Mutating a minibinder against a DIM6/NTAB family protein

The target is a conserved protein of the DIM6/NTAB family from Thermotogae, or possibly one domain of it. Its binding site centers on an exposed strand edge and the surrounding loops, and extends to a patch near the C-terminus.

Target sequence: MPVVVIGTMNEERPNYTTIALCGVVEVQPPMIQISLAKSRLSCKNIEDTGYFSVNVPSLDMLRGVDYMGIHSGKTTDKSELFRTFLGEKGNVPMIEEAPLNMECELVSKFEFGGAHIAFVGEVVQTYCSESCLVDGLPNIKKISPVTFSVYDNSYWSIGMHLGKAWNIGIKYTPPKEGTD

The starting minibinder, 94 residues long: GRPDNHRIVLPTIRLAFAAQEISRYIGENADKLTDPEVVKKIEEEIKKALKNAIEVARKNIDDKALVKVYLKAFYRIVRELKEQLEELVEEQSQ

Computed backbone of the complex, before any changes:
Amino acid sequence: MPVVVIGTMNEERPNYTTIALCGVVEVQPPMIQISLAKSRLSCKNIEDTGYFSVNVPSLDMLRGVDYMGIHSGKTTDKSELFRTFLGEKGNVPMIEEAPLNMECELVSKFEFGGAHIAFVGEVVQTYCSESCLVDGLPNIKKISPVTFSVYDNSYWSIGMHLGKAWNIGIKYTPPKEGTD
Amino acid sequence: GRPDNHRIVLPTIRLAFAAQEISRYIGENADKLTDPEVVKKIEEEIKKALKNAIEVARKNIDDKALVKVYLKAFYRIVRELKEQLEELVEEQSQ
């Protein structure tokens, strides 16, 4: 699961929380789902403002990102770990050191009876560090994002390029059904 | 305000997401690429996606020098889709 830092505004003070419950749920327009524990201040901030940011940290930010995850909640003091800039659409706080930032406008929220609220936002703006672009495209190796393994609570880097999606499987021959 | 070392990439990402859907459709229909209507539909979707990305770029590009960079990214994405399609069409005609 991807590791991201969610930025929200709490009465003109930046608030950041680390999550791994994040995914793309629509491509046109681009929409992202995040899930936050109901007790986190970020939930109130999203409901009050209608905006959240999704900040993709690089590997070199990992200790600060994990610290934010430990100390997430009702304090906003941890925003001093990283520099903040405001998104152009909703003035949502964003982490300058993060190589990729998505500004999301709230579309829907969902509860499934557990401890989390799912928020769906439309990506209304995206920023990328210039050093992480190759020919104007965000480059995943330069971004160096973090993956979370839920089973052992560990962080992993991305590995090597394996091939083009929707292509490398075309000539795959499945094993015969019922053999062995 | 956006920092000077940050670039708006929303137009490029919107095209990349649209291209992912088109690439998926090409892969799912790789055995049907001898049908000219299937190929025509794919080509129409590529043109539509590129047109939409250019429209988004007009709304979000704040520097004329960046136009060349975004167009380069757009044509790279489109070229990769066209190459995927051409390879599979050639394989079907064998």
């Amino acid at each position: 699961m991807p590791v991201v830092v969610i930025g929200t505004m709490n009465e003109e003070r930046p608030n950041y929380t680390t999550i791994a419950l994040c995914g793309v749920v629509e491509v046109q327009p681009p929409m992202i789902q995040i899930s936050l524990a109901k007790s986190r201040l970020s939930c109130k901030n999203i409901e009050d403002t209608g905006y959240f940011s999704v900040n993709v940290p690089s590997l070199d930010m990992l200790r600060g990102v994990d610290y934010m995850g430990i100390h997430s909640g009702k304090t906003t003091d941890k925003s001093e770990l990283f520099r903040t800039f405001l998104g152009e659409k909703g003035n949502v706080p964003m982490i300058e050191e993060a190589p990729l930032n998505m500004e999301c406008e709230l579309v829907s929220k969902f509860e499934f009876g557990g401890a989390h609220i799912a928020f769906v936002g439309e990506v209304v703006q995206t920023y990328c560090s210039e050093s992480c672009l190759v020919d104007g495209l965000p480059n995943i190796k330069k971004i160096s994002p973090v993956t979370f393994s839920v089973y052992d609570n560990s962080y992993w880097s991305i590995g090597m390029h394996l091939g083009k999606a929707w292509n490398i499987g075309i000539k795959y021959t499945p094993p015969k059904e019922g053999t062995d | 305000g956006r920092p000077d070392n940050h670039r708006i990439v929303l137009p490029t990402i919107r095209l990349a997401f649209a291209a992912q859907e088109i690439s998926r459709y090409i892969g799912e229909n790789a055995d049907k690429l001898t049908d000219p209507e299937v190929v025509k539909k794919i080509e129409e979707e590529i043109k539509k996606a590129l047109k939409n990305a250019i429209e988004v770029a007009r709304k979000n590009i704040d520097d004329k020098a960046l136009v060349k960079v975004y167009l380069k990214a757009f044509y790279r994405i489109v070229r990769e889709l066209k190459e995927q399609l051409e390879e599979l069409v050639e394989e079907q005609s064998q």

All structures and outcomes here come from computation, and no affinity has been measured.

In the starting model, a short binder segment around His6 to Val9 pairs with the backbone of target Thr126 and Cys128. The binder's first helix runs past target Val27 and Pro30 toward Trp166, while its third helix meets target Leu137, Lys164 and Ile170. Each design is made from and compared with the reference, meaning the best design so far.

The first design mutates Gln20 to Asn, and computed binding goes up. Both amides sit on the first helix and only graze target Trp166. Elsewhere, binder Lys72 loses its salt bridge with target Asp135, so the contacts do not explain the gain. Asn20 is carried forward in the new reference.

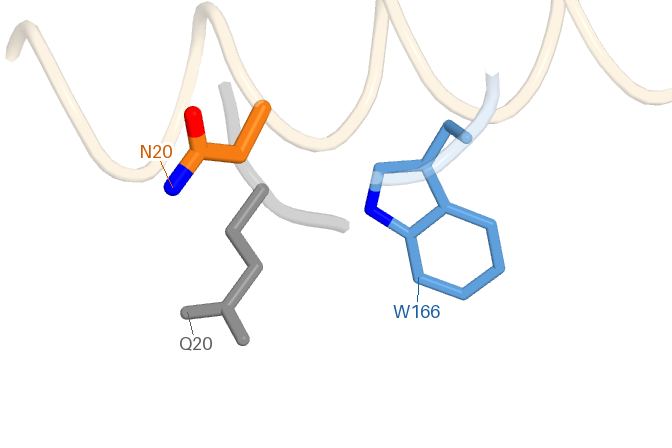
Gln20 to Asn beside target Trp166, with the old side chain in gray, the new one in orange and the target in blue. In every panel, a dashed line is a polar contact in that particular model; only those that persist from model to model count as bonds in the text.

Combining Arg7 to Val, Leu10 to Gln, Gly27 to Ala and Glu91 to Leu gives a better predicted binder. Val7 gives up a salt bridge with target Glu130 but keeps the backbone pairing, and its branched side chain suits a strand. At the start of the first helix, Leu10 only rested against the target strand, whereas Gln10 hydrogen bonds to the backbone of Val123 and to both backbone and side chain of Thr126. Ala27 places a methyl group against target Trp166, and Leu91 replaces a salt bridge to target Lys171 with packing. The new hydrogen bonds are a plausible source of the gain, though no mutation is isolated. All four enter the reference.

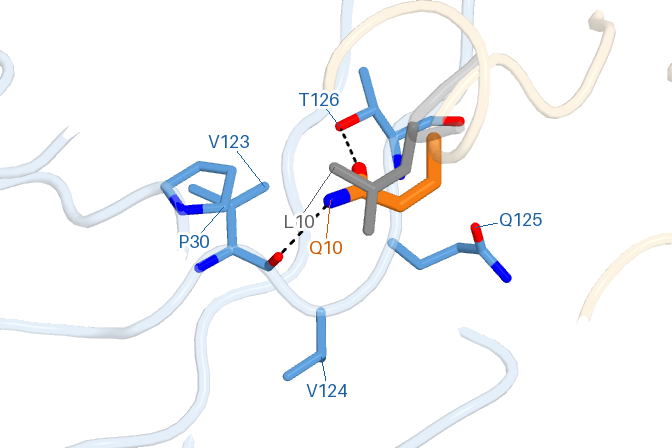
Leu10 to Gln, with target Pro30 and Val123 through Thr126.

Asn5 to Tyr, Val9 to Trp and Lys72 to Glu together are strongly disfavored by the calculation, which finds no reliable placement for the binder. In the reference, Asn5 bonds to the backbone of target Glu130, and Val9 nestles among target Thr126, Cys128 and Leu133. Tryptophan may be too large for that space, and Glu72 would bring a negative charge beside target Asp135. The reference stands.

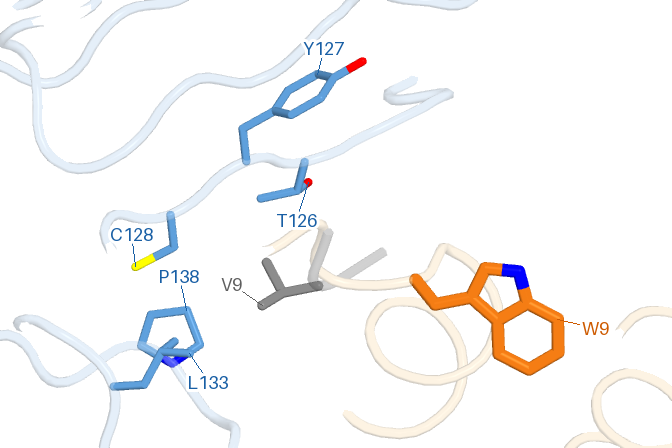
Val9 to Trp among target Thr126, Cys128, Leu133 and Pro138.

With Gln10 to Arg alone, computed binding goes down sharply. Arginine still lies against target Val124 and Gln125 and bonds to the Val124 backbone, but the hydrogen bonds to Val123 and Thr126 disappear. Binder Val69 also loses its packing. A neutral amide can both donate and accept hydrogen bonds, which probably suits this strand edge better than a long, charged donor does. Gln10 stays.

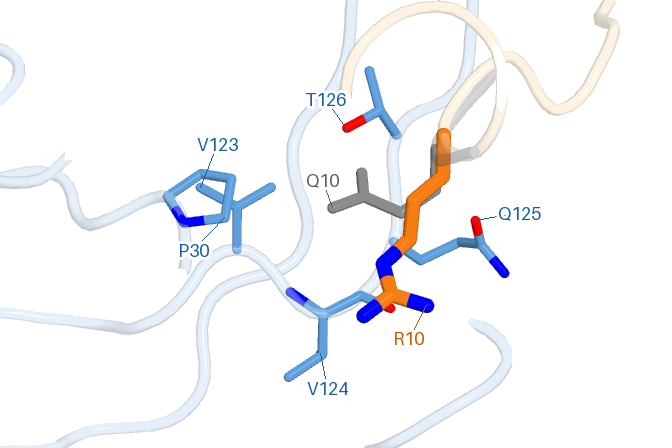
Gln10 to Arg against target Val123, Val124, Gln125 and Thr126.

The design carrying His6 to Asn, Thr12 to Asp and Glu80 to Arg is far inferior by the score and is set aside. Its bound position is too uncertain to interpret. In the reference, His6 hydrogen bonds to target Ala98 and Asn101, Thr12 skims target Gly136 and Leu137, and Glu80 pairs with target Lys164. A smaller residue at 6, a charge near leucine or repulsion from lysine could each contribute.

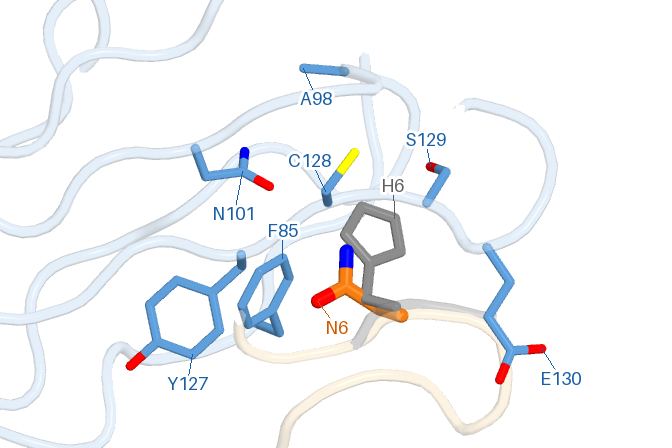
His6 to Asn, surrounded by target Phe85, Ala98, Asn101 and Tyr127.

Mutating Pro3 to Trp, Ser23 to Met, Arg24 to Thr and Val69 to His is predicted to impair binding. Pro3 lies on target Phe85 and Glu96, while the bulkier Trp3 meets Arg83 and Glu97 instead. Met23 gains packing against target Trp166 as Thr24 largely lets go of it, and His69 fails to reproduce valine's contact with target Leu133 and Gly136. The new contacts apparently do not repay the losses, and nothing is kept.

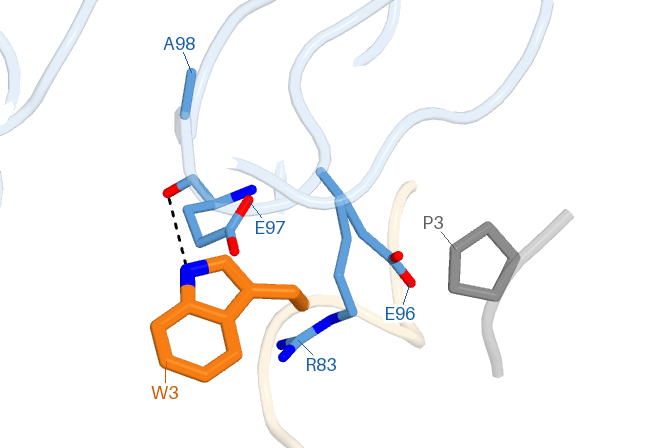
Pro3 to Trp near target Arg83, Glu96 and Glu97, with the old binder overlaid on the new pose.

Val9 to Ile, Glu28 to Gln and Leu88 to Phe together are favored by the calculation. Ile9 keeps valine's contacts and, with one more carbon, reaches target Pro138, which binder Ile13 now leaves. Gln28 just brushes target Trp166, where glutamate had no lasting contact. On the third helix, Phe88 covers target Asn167 as well as Ile170, and binder Leu91 also settles on Ile170. Fuller hydrophobic packing at both ends of the site may explain the result. This design becomes the reference.

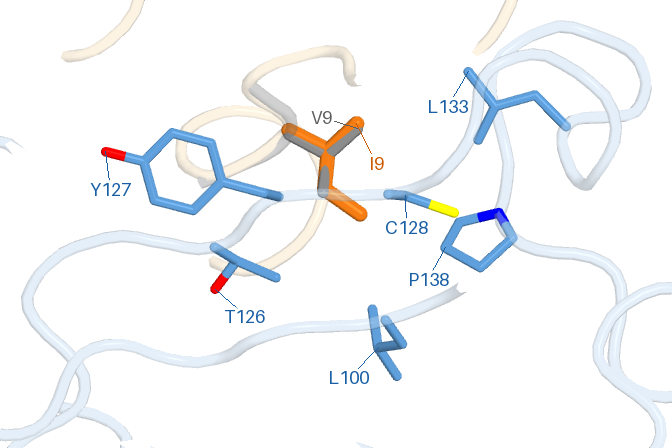
Val9 to Ile, with target Leu100, Thr126, Cys128, Leu133 and Pro138.

His6 to Trp, Val7 to Arg, Val69 to Ala and Leu91 to Glu make a much poorer predicted binder. Trp6 still touches target Tyr127 through Ser129, but loses histidine's hydrogen bonds and its packing on Phe85 and Glu96. Ala69 no longer reaches target Gly136. Arg7 and Glu91 restore the original salt bridges to target Glu130 and Lys171, yet these do not rescue the design, and the reference is unchanged.

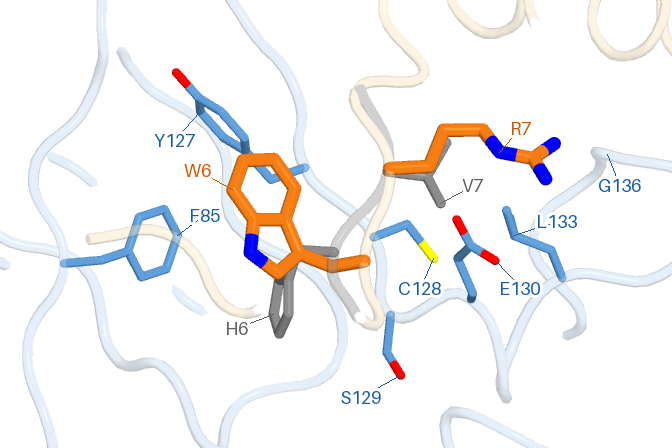
His6 to Trp and Val7 to Arg, with target Phe85, Tyr127, Cys128 and Glu130.

Arg2 to Lys, His6 to Met, Ile9 to Met and Gln10 to Thr leave computed binding about level. Lys2 keeps the contact with target Tyr127, and Met9 has the same partners as isoleucine. Thr10 retains a hydrogen bond to the target Thr126 backbone and adds one to Gln125. Met6 preserves much of histidine's packing without its hydrogen bonds, suggesting that those bonds are dispensable in this combination. The reference is retained.

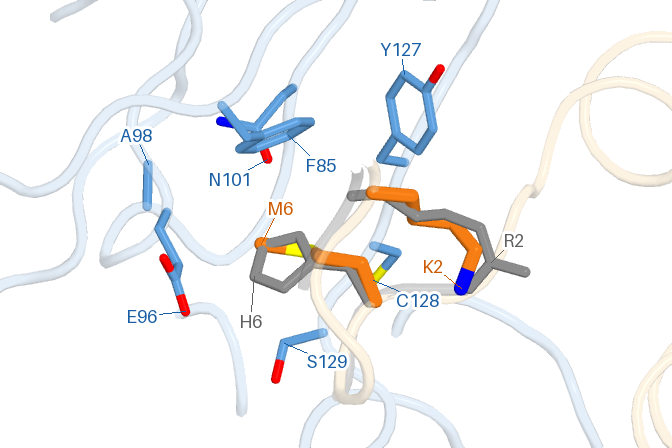
His6 to Met and Arg2 to Lys near target Phe85, Glu96, Asn101 and Tyr127.

On the first helix, Phe17 to Tyr, Glu21 to Ile and Arg24 to Tyr yield a design that is inferior by the score. Tyr17 stays on target Val27 and Pro30, Ile21 adds target Gln28 to its Val27 contact, and Tyr24 remains against target Trp166. The cost may be indirect, since binder Arg14 leaves target Pro30 and binder Asn20 loses a hydrogen bond it makes to Trp166 in the current reference. The mutations are dropped.

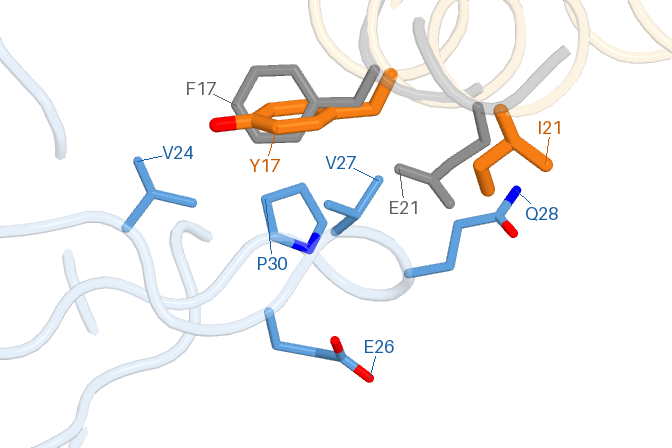
Phe17 to Tyr and Glu21 to Ile facing target Val27, Gln28 and Pro30.

Val7 to Arg, Gln10 to Lys, Thr12 to Ala and Phe17 to Tyr are predicted to impair binding severely, and none is adopted. No dependable complex emerges. Arg7 was compatible with strand pairing at the start, Tyr17 kept its partners in the previous design, and Thr12 makes little contact. Suspicion therefore falls on Lys10, a long cation like the earlier Arg10, though its effect is not separated here.

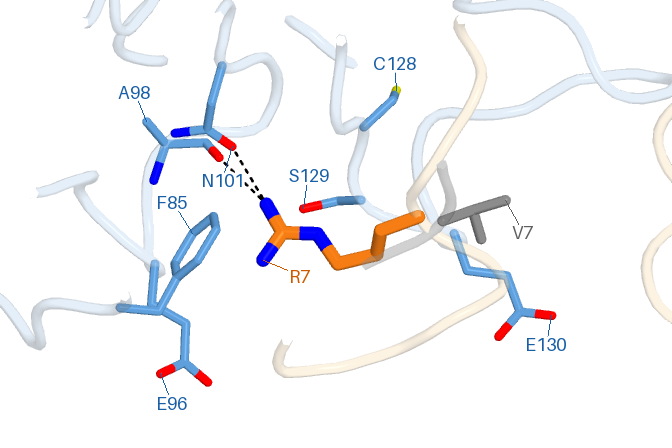
Val7 to Arg, shown with target Cys128, Ser129 and Glu130.

After Arg24 to Phe, Gln28 to Gly and Glu87 to Ala, computed binding goes down steeply. Phe24 stays against target Trp166, Gly28 loses a glancing contact with it, and Ala87 cannot keep glutamate's hydrogen bond to target Asn167. Binder Asn20 and Gln84 also lose their bonds to Trp166. Added packing elsewhere seems a poor exchange for these polar contacts, and glycine may loosen the helix. The reference holds.

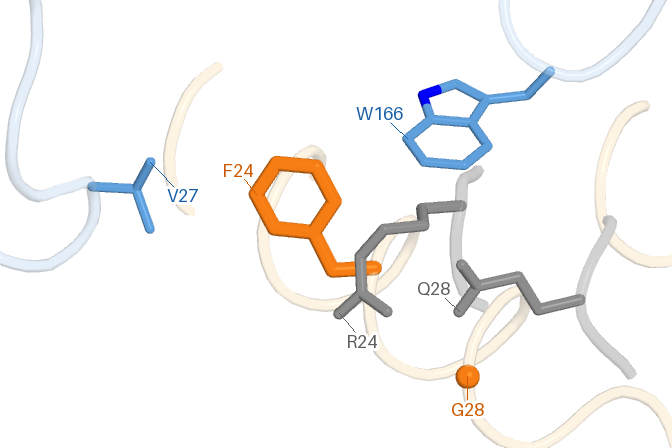
Arg24 to Phe and Gln28 to Gly, with target Val27 and Trp166.

A design with His6 to Tyr, Ile9 to Asn and Glu21 to Val is heavily disfavored by the calculation. Tyr6 keeps hydrogen bonds to the backbone of target Glu96 and Ala98 but loses Asn101 and Phe85. Asn9 maintains backbone pairing while giving up packing on target Thr126, Cys128 and Leu133, and Val21 hardly reaches target Val27. A polar amide in the largely hydrophobic space around binder position 9 is a likely liability. The design is discarded.

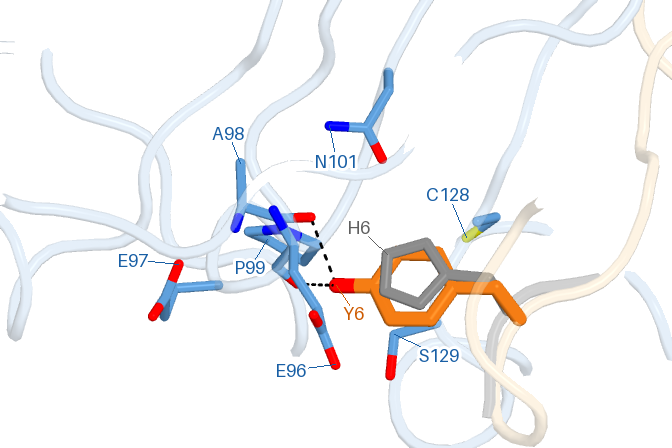
His6 to Tyr beside target Glu96, Ala98, Pro99 and Asn101.

The single mutation Glu87 to Gln gives a poorer predicted binder. Both side chains hydrogen bond from the third helix to target Asn167, and binder Lys59 is no longer close to the like charge of target Lys89, so the contacts offer no clear cause. A carboxylate may simply be the stronger acceptor. Glu87 remains.

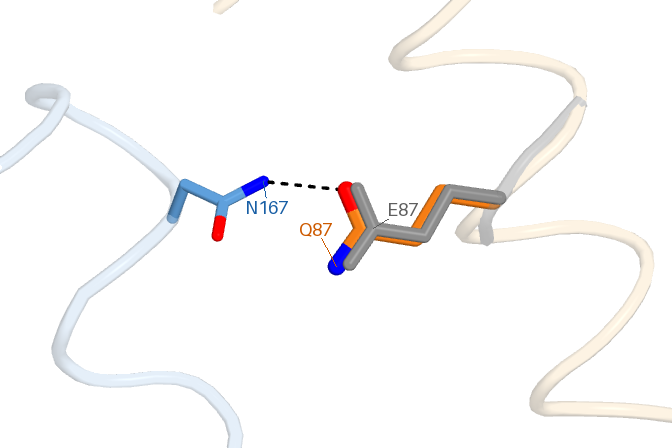
Glu87 to Gln next to target Asn167.

Ile9 to Phe, Phe88 to Arg and Leu91 to Asn produce a design far inferior by the score, with no trustworthy bound arrangement. As with Trp9, an aromatic ring may overfill the space by target Cys128, Leu133 and Pro138. The other mutations put polar groups where hydrophobic side chains covered target Ile170. Either effect could matter, and the reference is kept.

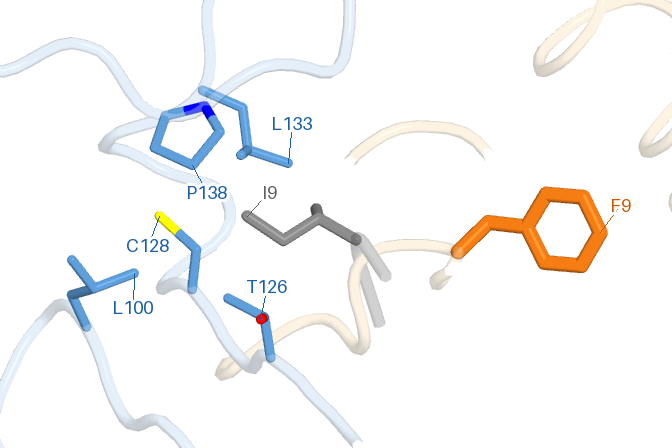
Ile9 to Phe among target Leu100, Thr126, Cys128, Leu133 and Pro138.

With His6 to Asn, Gln10 to Tyr and Ala27 to Met, computed binding goes down by a wide margin. Asn6 exchanges histidine's whole network for a hydrogen bond to the target Cys128 backbone. Tyr10 rests along target Val123 to Gln125 without glutamine's hydrogen bonds. Met27 still touches target Trp166, but binder Asn20 and Ser23 lose their contacts with it. Both ends of the interface appear disturbed, and none of this is carried forward.

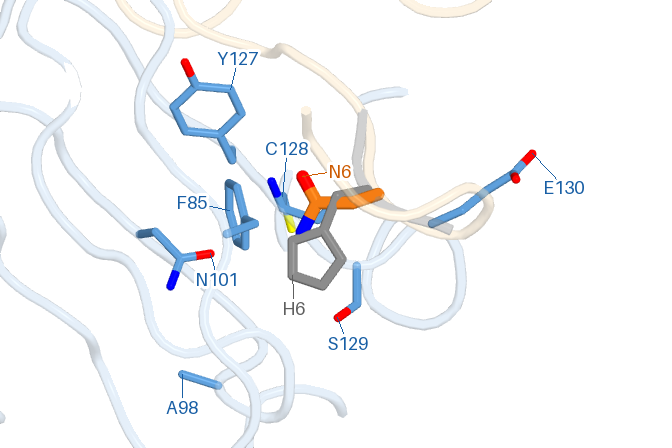
His6 to Asn, with target Phe85, Ala98, Asn101 and Cys128.

Ala65 to Lys makes essentially no difference to predicted binding. Alanine has no persistent target contact from this spot on the third helix, whereas lysine forms a salt bridge with target Glu130. Meanwhile, binder Leu91 loses contact with target Lys171. A peripheral charge pair competes with water and probably adds little. The reference keeps Ala65.

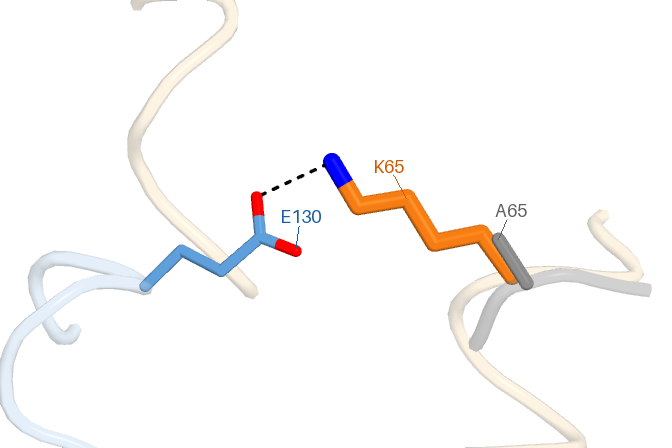
Ala65 to Lys opposite target Glu130.

The best design overall is the reference established by the seventh design, and it is far superior to the start by the score. It carries Arg7 to Val, Val9 to Ile, Leu10 to Gln, Gln20 to Asn, Gly27 to Ala, Glu28 to Gln, Leu88 to Phe and Glu91 to Leu, and its interface is modelled with confidence.

Final sequence: GRPDNHVIIQPTIRLAFAANEISRYIAQNADKLTDPEVVKKIEEEIKKALKNAIEVARKNIDDKALVKVYLKAFYRIVRELKEQLEEFVELQSQ

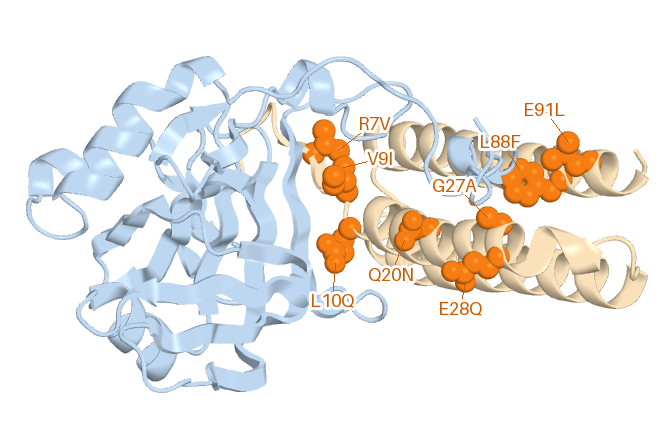
The whole final complex, with the target in pale blue, the binder in pale orange and side chains that differ from the start as orange spheres.

The predictions favor a binder that pairs its backbone with target Thr126, Cys128 and Glu130 and surrounds that pairing with well-fitted side chains. The clearest evidence is at binder position 10, where glutamine hydrogen bonds to target Thr126 and arginine fares far worse; threonine appears tolerable. Other preferences are inferred mostly from combined mutations. Position 9 suits a medium hydrophobic residue such as isoleucine or methionine, rather than an aromatic ring or an amide. Position 6 suits histidine, or perhaps methionine, while designs with asparagine, tyrosine or tryptophan there fare badly.

Across the site, the predictions favor Asn20, Arg24 and Ala27 around target Trp166, Glu87 at target Asn167, and hydrophobic Phe88 and Leu91 over target Ile170. They argue against trading the hydrogen bonds in this patch for extra bulk, and against relying on peripheral salt bridges to make up for a poor fit along the strand.